Client: The target is a DUF2147 domain-containing protein from Rhodobacterales. Its sequence: MKKLILSTAFGLGLTGMAAADPVAGIWKTAEGEEGGYLHVGIAPCGSAICGTINTAFDANGNMSPEYENLGKQIIWDMTADGGGSYSGGKIWAPDADKTYNSKMSLSGNTLTVKGCVAGGLICRGQDWKRVK

The starting design is a 67-residue minibinder: SLTEQERIRLAIEMFSDPYQAAIQNPDNFSILRDKIKADYDSASPEEKLNKKALLDNLDDIEDLFRQ

Modelled complex:
């Protein structure tokens, strides 16, 4: 008699499966004061999650291929905590050349990205929108 | 790193009108900084520790909100 029970093995295995993390993708940053913005590629980087500046855009939505920070890492050391929560990371603000402690929260196609100071007590956040 | 007392004091100060005004318009941080320095200069030894924690974090707070 043919009854194959296909057991779905949900491995809570090594979190080195970050390639399947929901935050992975391309994200449009909030617009700066001049109206420009970036596309940041978020992906696993070892056991952490990192973000890289893939493309820069001016206020009209035109690509700025001469943007000096293309290819630079903007988010690193981020840990996936589960449930759309991410903490323990760093974020670099290119215009100020400042690095902050960082955490993120994922909800649907919106990623709230925070920079923090004072031991994580005081934060400022921006909403990034998923591009893909 | 901040002690628990320093965290509580800084959190209370962040609700004050001068801090809220500076967060909304970072040009007001210079006014806030001058007031805290004056308070520090006249504070008792115990209060100097609290005012120093405020002063030590103000530059980072200003930078964060000028982004």
């Amino acid at each position: 008699m043919k009854k194959l029970i296909l057991s779905t093995a949900f491995g809570l295995g090594l979190t080195g499966m970050a390639a399947a993390d929901p935050v992975a993708g391309i994200w449009k940053t909030a617009e700066g004061e001049e109206g420009g913005y970036l596309h940041v590629g978020i992906a696993p980087c070892g056991s952490a999650i990192c973000g890289t500046i893939n493309t820069a855009f001016d206020a009209n939505g035109n690509m700025s291929p001469e943007y000096e920070n293309l290819g630079k890492q903007i988010i690193w050391d981020m840990t996936a905590d589960g449930g759309g929560s991410y903490s323990g990371g760093k974020i670099w603000a290119p215009d100020a050349d400042k690095t902050y402690n960082s955490k993120m929260s994922l909800s649907g196609n919106t990623l709230t990205v925070k920079g923090c100071v004072a031991g994580g007590l005081i934060c400022r956040g921006q909403d990034w929108k998923r591009v893909k | 790193s901040l002690t628990e007392q320093e965290r509580i004091r800084l959190a209370i100060e962040m609700f004050s009108d001068p801090y809220q005004a500076a967060i909304q318009n970072p040009d007001n941080f210079s006014i806030l900084r001058d007031k805290i320095k004056a308070d520090y200069d006249s504070a008792s030894p115990e209060e100097k520790l609290n005012k120093k924690a405020l002063l030590d974090n103000l530059d980072d707070i200003e930078d964060l909100f000028r982004q």

What kind of site does it meet?

Consultant: Mostly strands, with adjoining loops. The target offers nonpolar side chains at V117, A118, L121 and I122, along with aromatic Y100 and positively charged K98 and R124. The binder approaches mainly with helix 4 and partly with helix 1. All structures and binding outcomes here are computed rather than measured.

Client: Would F65S be a step backward for this binder?

Consultant: Yes, predicted binding worsens sharply. In helix 4, the binder's F65 rests against target I122 and R124 and makes a backbone hydrogen bond to R124. With serine, no reliable bound arrangement emerges. A small polar side chain probably cannot replace the ring's broad packing surface, so the starting design remains the current lead.

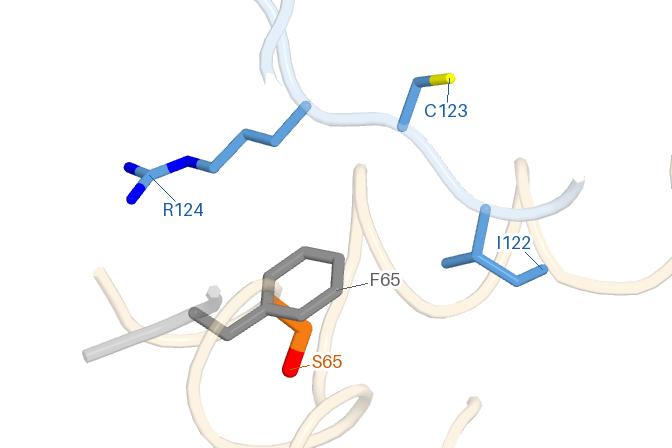
F65S beside target I122, C123 and R124, with the old side chain in gray, the new one in orange and target residues in blue. Throughout, dashed lines are the polar contacts of just the one model drawn; a bond that most other predictions lack is treated as absent in the text.

Client: True or false: Y19F would boost the binder's affinity for the target.

Consultant: True, predicted affinity goes up. The binder's Y19, in helix 2, has no lasting target contact, whereas F19 just grazes target I122. Dropping the hydroxyl may suit that nonpolar neighbor, though so light a contact is a thin explanation. This variant becomes the current lead.

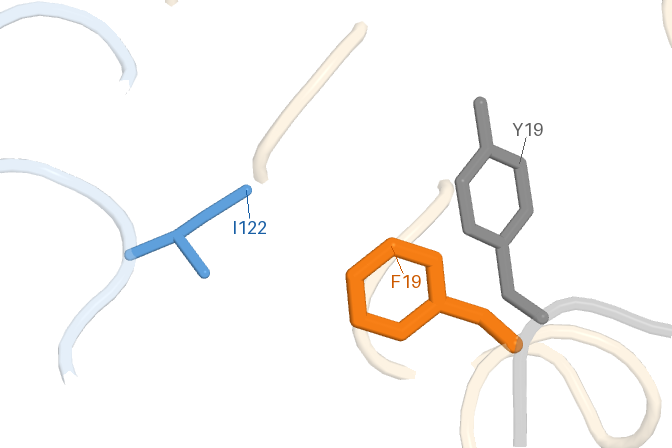
Y19F shown with target I122.

Client: How would you classify the effect of A21R with K51L on affinity: enhancing, neutral or detrimental?

Consultant: Strongly enhancing, by prediction. Binder positions 21, in helix 2, and 51, in helix 4, make no consistent target contact before or after. Elsewhere, binder L10 regains a contact with target I122 that the starting design has. The contacts do not explain so large a gain, and neither substitution can be credited alone. Both join Y19F in the current lead.

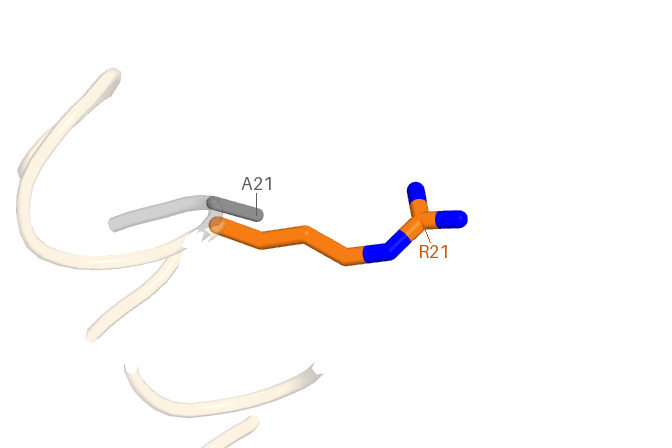
A21R, with no target residue near enough to be drawn.

Client: True or false: R9K with E47Q makes this a weaker binder.

Consultant: False, it is predicted to bind more strongly. In helix 1, binder R9 has no stable contact, but K9 lies against target L121, presumably through its hydrocarbon stem. Position 47, in helix 4, stays out of the interface. Binder Q5 also gains packing on L121 and hydrogen bonds to the backbone of target A118 and G119, while binder L10, M14 and F19 let go of target I122. Helix 1 seems to settle differently, although the two substitutions' shares are unknown. Both are carried forward.

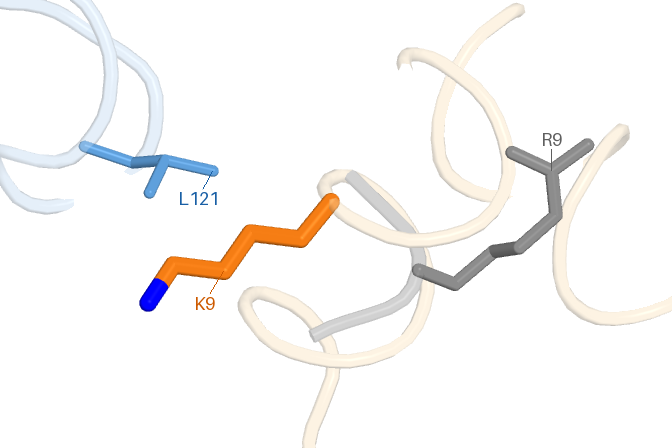
R9K shown with target L121.

Client: Would N57L with Q67R be considered an affinity-maturing change?

Consultant: No, it erodes predicted affinity. Binder N57, in helix 4, brushes target A118, and leucine adds only a faint touch on I122. At the binder's tail, Q67 packs against target Y100 and hydrogen bonds to it. R67 trades that for a salt bridge with target D95, keeping the backbone bond to R124. Binder I12 gains target I122, while binder D60 loses V117. The new contacts may not repay the lost ones, and neither substitution is kept.

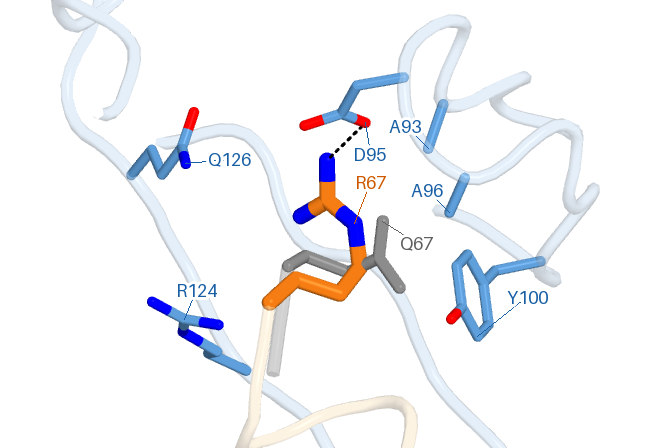
Q67R among target residues including D95, Y100 and R124.

Client: Would L64R set the binder back?

Consultant: Yes, modelled binding worsens greatly. Binder L64, in helix 4, nestles among target Y100, G115, V117, I122, C123 and R124. Arginine hydrogen bonds to the backbone of G115 and R124 but loses I122 and C123, and binder Q5 and D63 shed contacts too. Placing a charge in this largely nonpolar pocket likely costs more than the hydrogen bonds return. L64 stays.

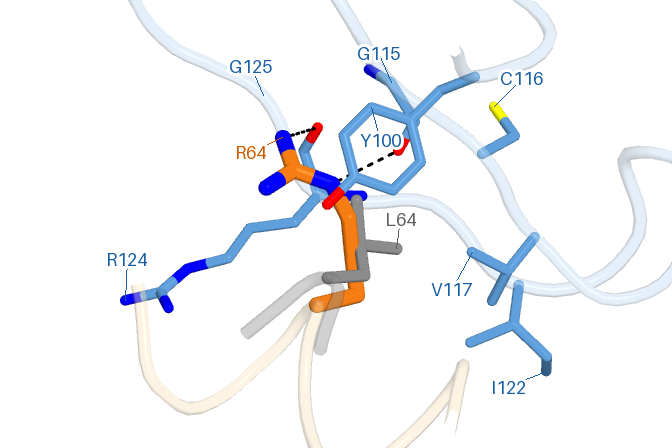
L64R among target residues including Y100, G115, V117, I122 and R124.

Client: True or false: D60K would raise affinity.

Consultant: False; computed affinity goes down. Aspartate and lysine at this helix 4 position both lean on target V117, so the contacts do not account for the drop. One possibility is that a positive charge is less welcome at a site bearing K98 and R124. The current lead keeps D60.

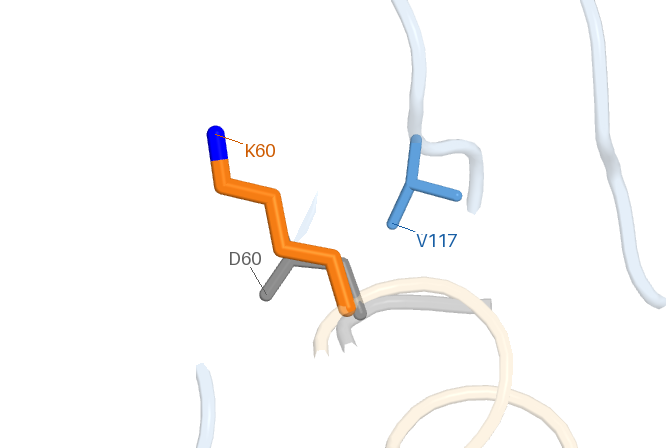
D60K shown with target V117.

Client: Is D63W enhancing, neutral or detrimental at the interface?

Consultant: Highly detrimental, in the prediction. Binder D63, in helix 4, packs against target K98 and forms a salt bridge with it. Tryptophan touches K98 and A96 but cannot pair with the charge. Binder R7, M14 and N57 pick up contacts, while Q5 loses its hold on target A118, G119 and L121. Extra packing apparently cannot replace those polar interactions, so D63 stays.

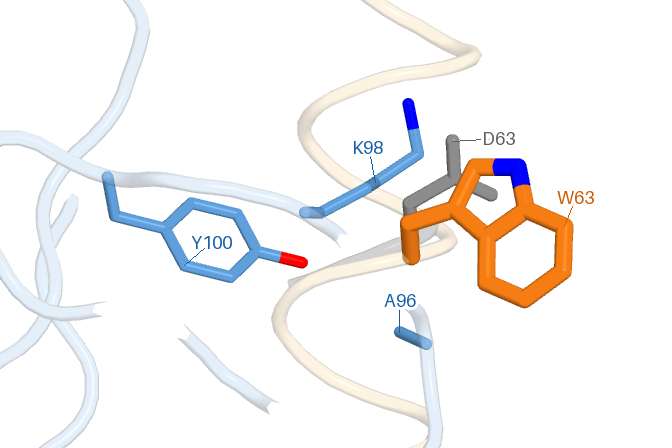
D63W beside target A96, K98 and Y100.

Client: True or false: L64Y with F65D weakens the binder.

Consultant: True, it is expected to be far weaker. Binder L64 and F65 together cover target I122 and R124, and the variant has no dependable placement on the target. Tyrosine may crowd the leucine's pocket while aspartate removes a large nonpolar surface, but their effects cannot be separated here. Neither is kept.

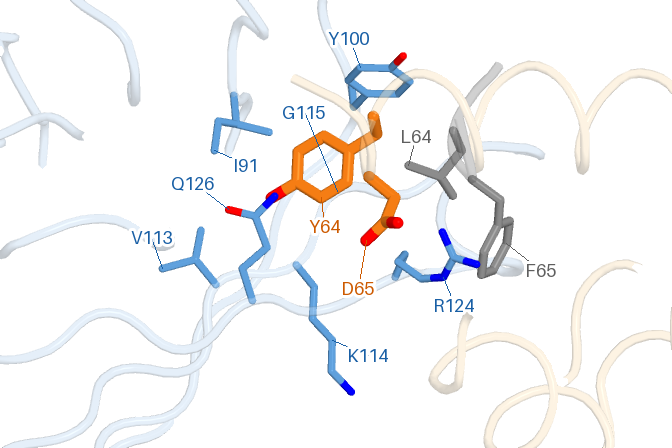
L64Y and F65D with target residues including Y100, G115 and R124.

Client: Would N57V with L64N count as affinity maturation?

Consultant: No, predicted affinity erodes severely. In the current lead, N57 only skims target A118, whereas L64 fills the pocket by target Y100 and V117. The variant yields no trustworthy complex from which to read new contacts. A polar asparagine in that pocket is the likelier cause, though valine may contribute. Both are dropped.

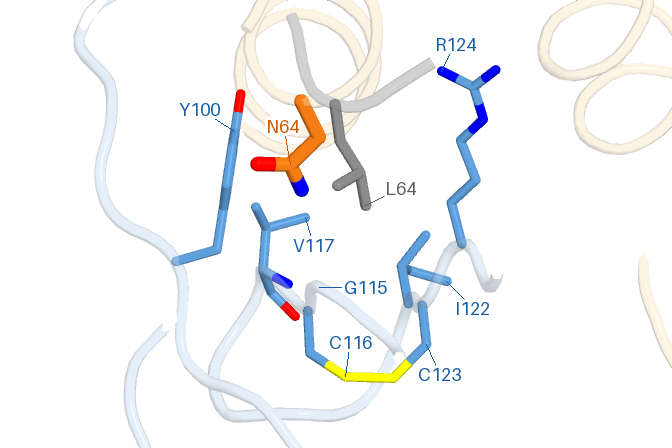
L64N, with the variant laid onto the earlier design's pose, near target Y100, V117, I122 and R124.

Client: Would K9M with F65I be a step backward?

Consultant: Yes, a large one for predicted binding. Binder K9 normally meets target L121, and F65 meets I122 and R124, but this variant finds no convincing way to dock. Both replacements are nonpolar, which suggests that greasiness alone is insufficient. Branched isoleucine may be a poor stand-in for a flat ring, although it is not tested alone. The current lead stands.

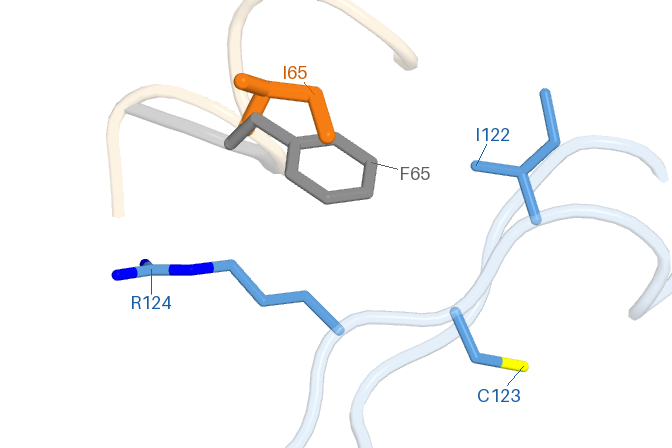
F65I beside target I122, C123 and R124.

Client: True or false: K9M with I61L would boost affinity.

Consultant: False; modelled affinity falls steeply. Binder I61, in helix 4, sits against target V117 and I122, and K9 against L121. With both replaced, the binding geometry becomes uncertain. Leucine's different branching might spoil the fit, but K9M appears in the previous variant as well and could be responsible. Neither is adopted.

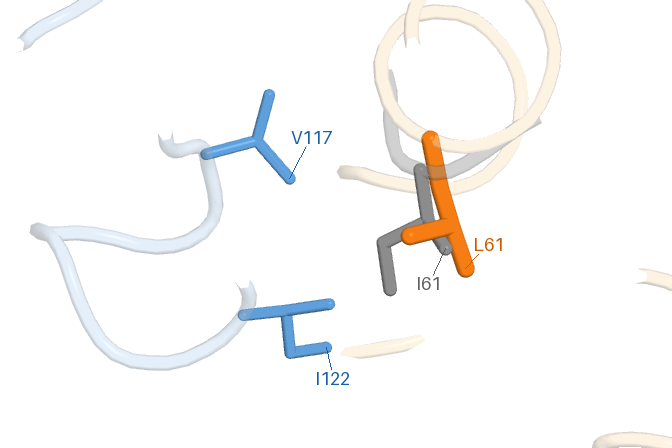
I61L beside target V117 and I122.

Client: How does D63E with F65H classify: enhancing, neutral or detrimental?

Consultant: Detrimental, by a wide predicted margin. No well-defined complex emerges, so it is unclear whether the salt bridge to target K98 or the packing on I122 and R124 survives. Glutamate keeps the charge but adds length, and histidine keeps a ring but is smaller and more polar. Either difference could matter, and the current lead is unchanged.

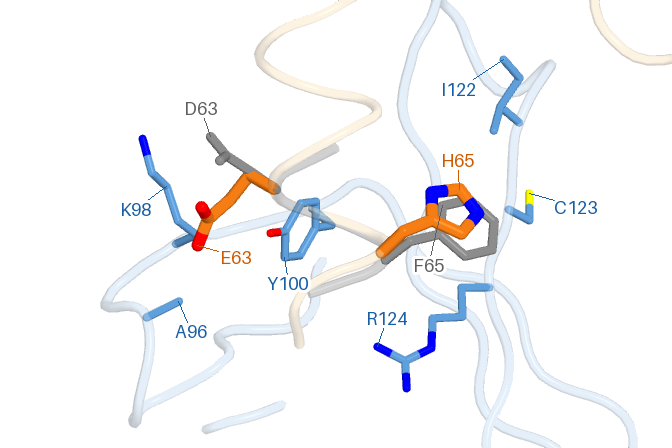
D63E and F65H with target residues including K98, Y100, I122 and R124.

Client: True or false: L64E makes for a weaker binder.

Consultant: True, it is predicted to be much weaker. Glutamate forms a hydrogen bond to target Y100 and a salt bridge with R124, but of leucine's packing partners it retains only V117. Binder I8, N57 and I61 gain contact with target A118, while Q5, D63 and F65 each lose an interaction. As with arginine, new polar bonds seem a poor exchange for a snug nonpolar fit. L64 is retained.

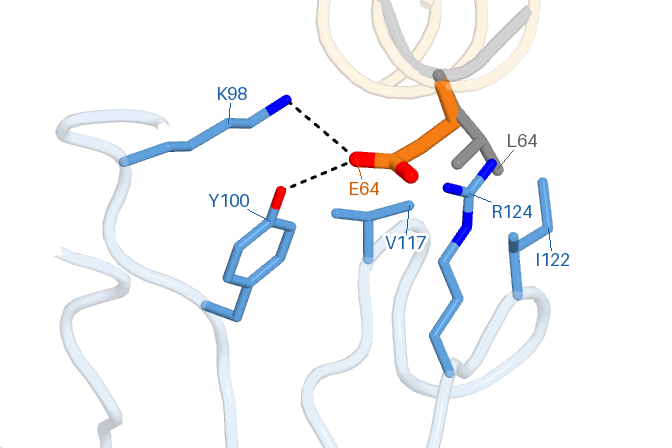
L64E, with the old binder laid onto the new pose, near target K98, Y100, V117, I122 and R124.

Client: Would D60E with L64Y mature the binder's affinity?

Consultant: No, computed affinity erodes badly. Yet binder E60 keeps target V117 and adds a hydrogen bond to the A118 backbone, and Y64 keeps all of leucine's partners, adding C116 and hydrogen bonds to the backbone of G115 and R124. Binder I61 also reaches A118. Against that, binder Q5 loses its bond to A118, D63 its packing on K98, and F65 its backbone bond to R124. The bulkier ring may displace its neighbors, though D60E could share the blame. Neither is kept.

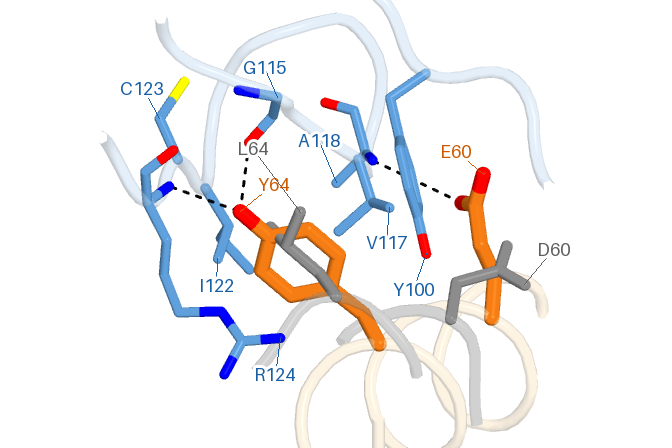
L64Y and D60E with target residues including Y100, G115, V117, A118 and R124.

Client: Would F65L be a step backward for this binder?

Consultant: Yes, predicted binding worsens drastically. Where binder F65 lies against target I122 and R124, the leucine variant cannot be placed with any assurance. Since this substitution comes alone and remains nonpolar, the ring's size and flat shape probably matter. F65 stays.

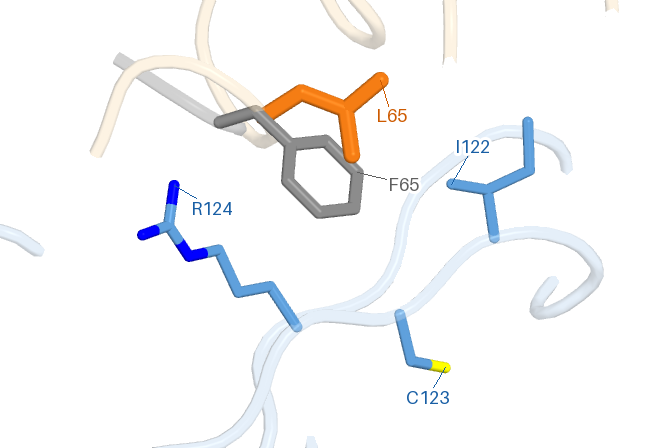
F65L beside target I122, C123 and R124.

Client: Which design comes out best overall?

Consultant: The one carrying R9K, Y19F, A21R, E47Q and K51L. It is predicted to bind far better than the start, with a confidently modelled interface. Its sequence: SLTEQERIKLAIEMFSDPFQRAIQNPDNFSILRDKIKADYDSASPEQKLNLKALLDNLDDIEDLFRQ

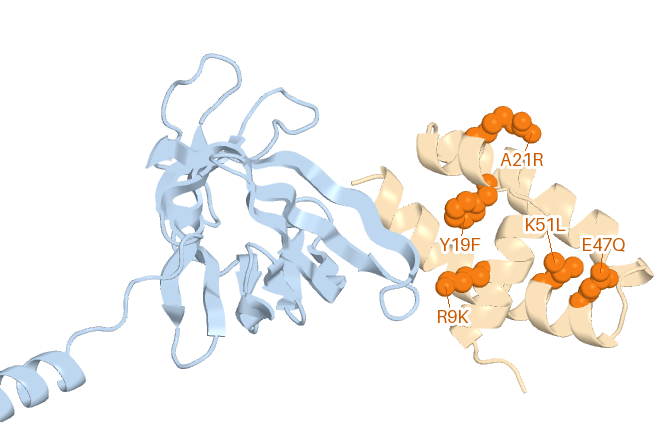
The whole final complex, with the target in pale blue, the binder in pale orange and side chains that differ from the start as orange spheres.

Client: So what does this target want from a binder?

Consultant: The predictions favor a closely fitted nonpolar core on helix 4: leucine at 64 in the pocket by target Y100, V117 and I122, phenylalanine at 65 against I122 and R124, and, less certainly, isoleucine at 61. Around it they favor aspartate at 63 to pair with target K98, aspartate over lysine at 60, and tentatively glutamine at 67 for target Y100. On helix 1, binder Q5, I8 and K9 cover target L121, with Q5 bonding to the backbone of A118 and G119.

The predicted gains come from outside that core: F19 alone, R21 with L51, and K9 with Q47. The changes to avoid are charge at 64, and probably other polar or bulky residues there, smaller side chains at 65, and loss of the acid at 63. Added contacts do not ensure better predicted binding when they come at the expense of that fit.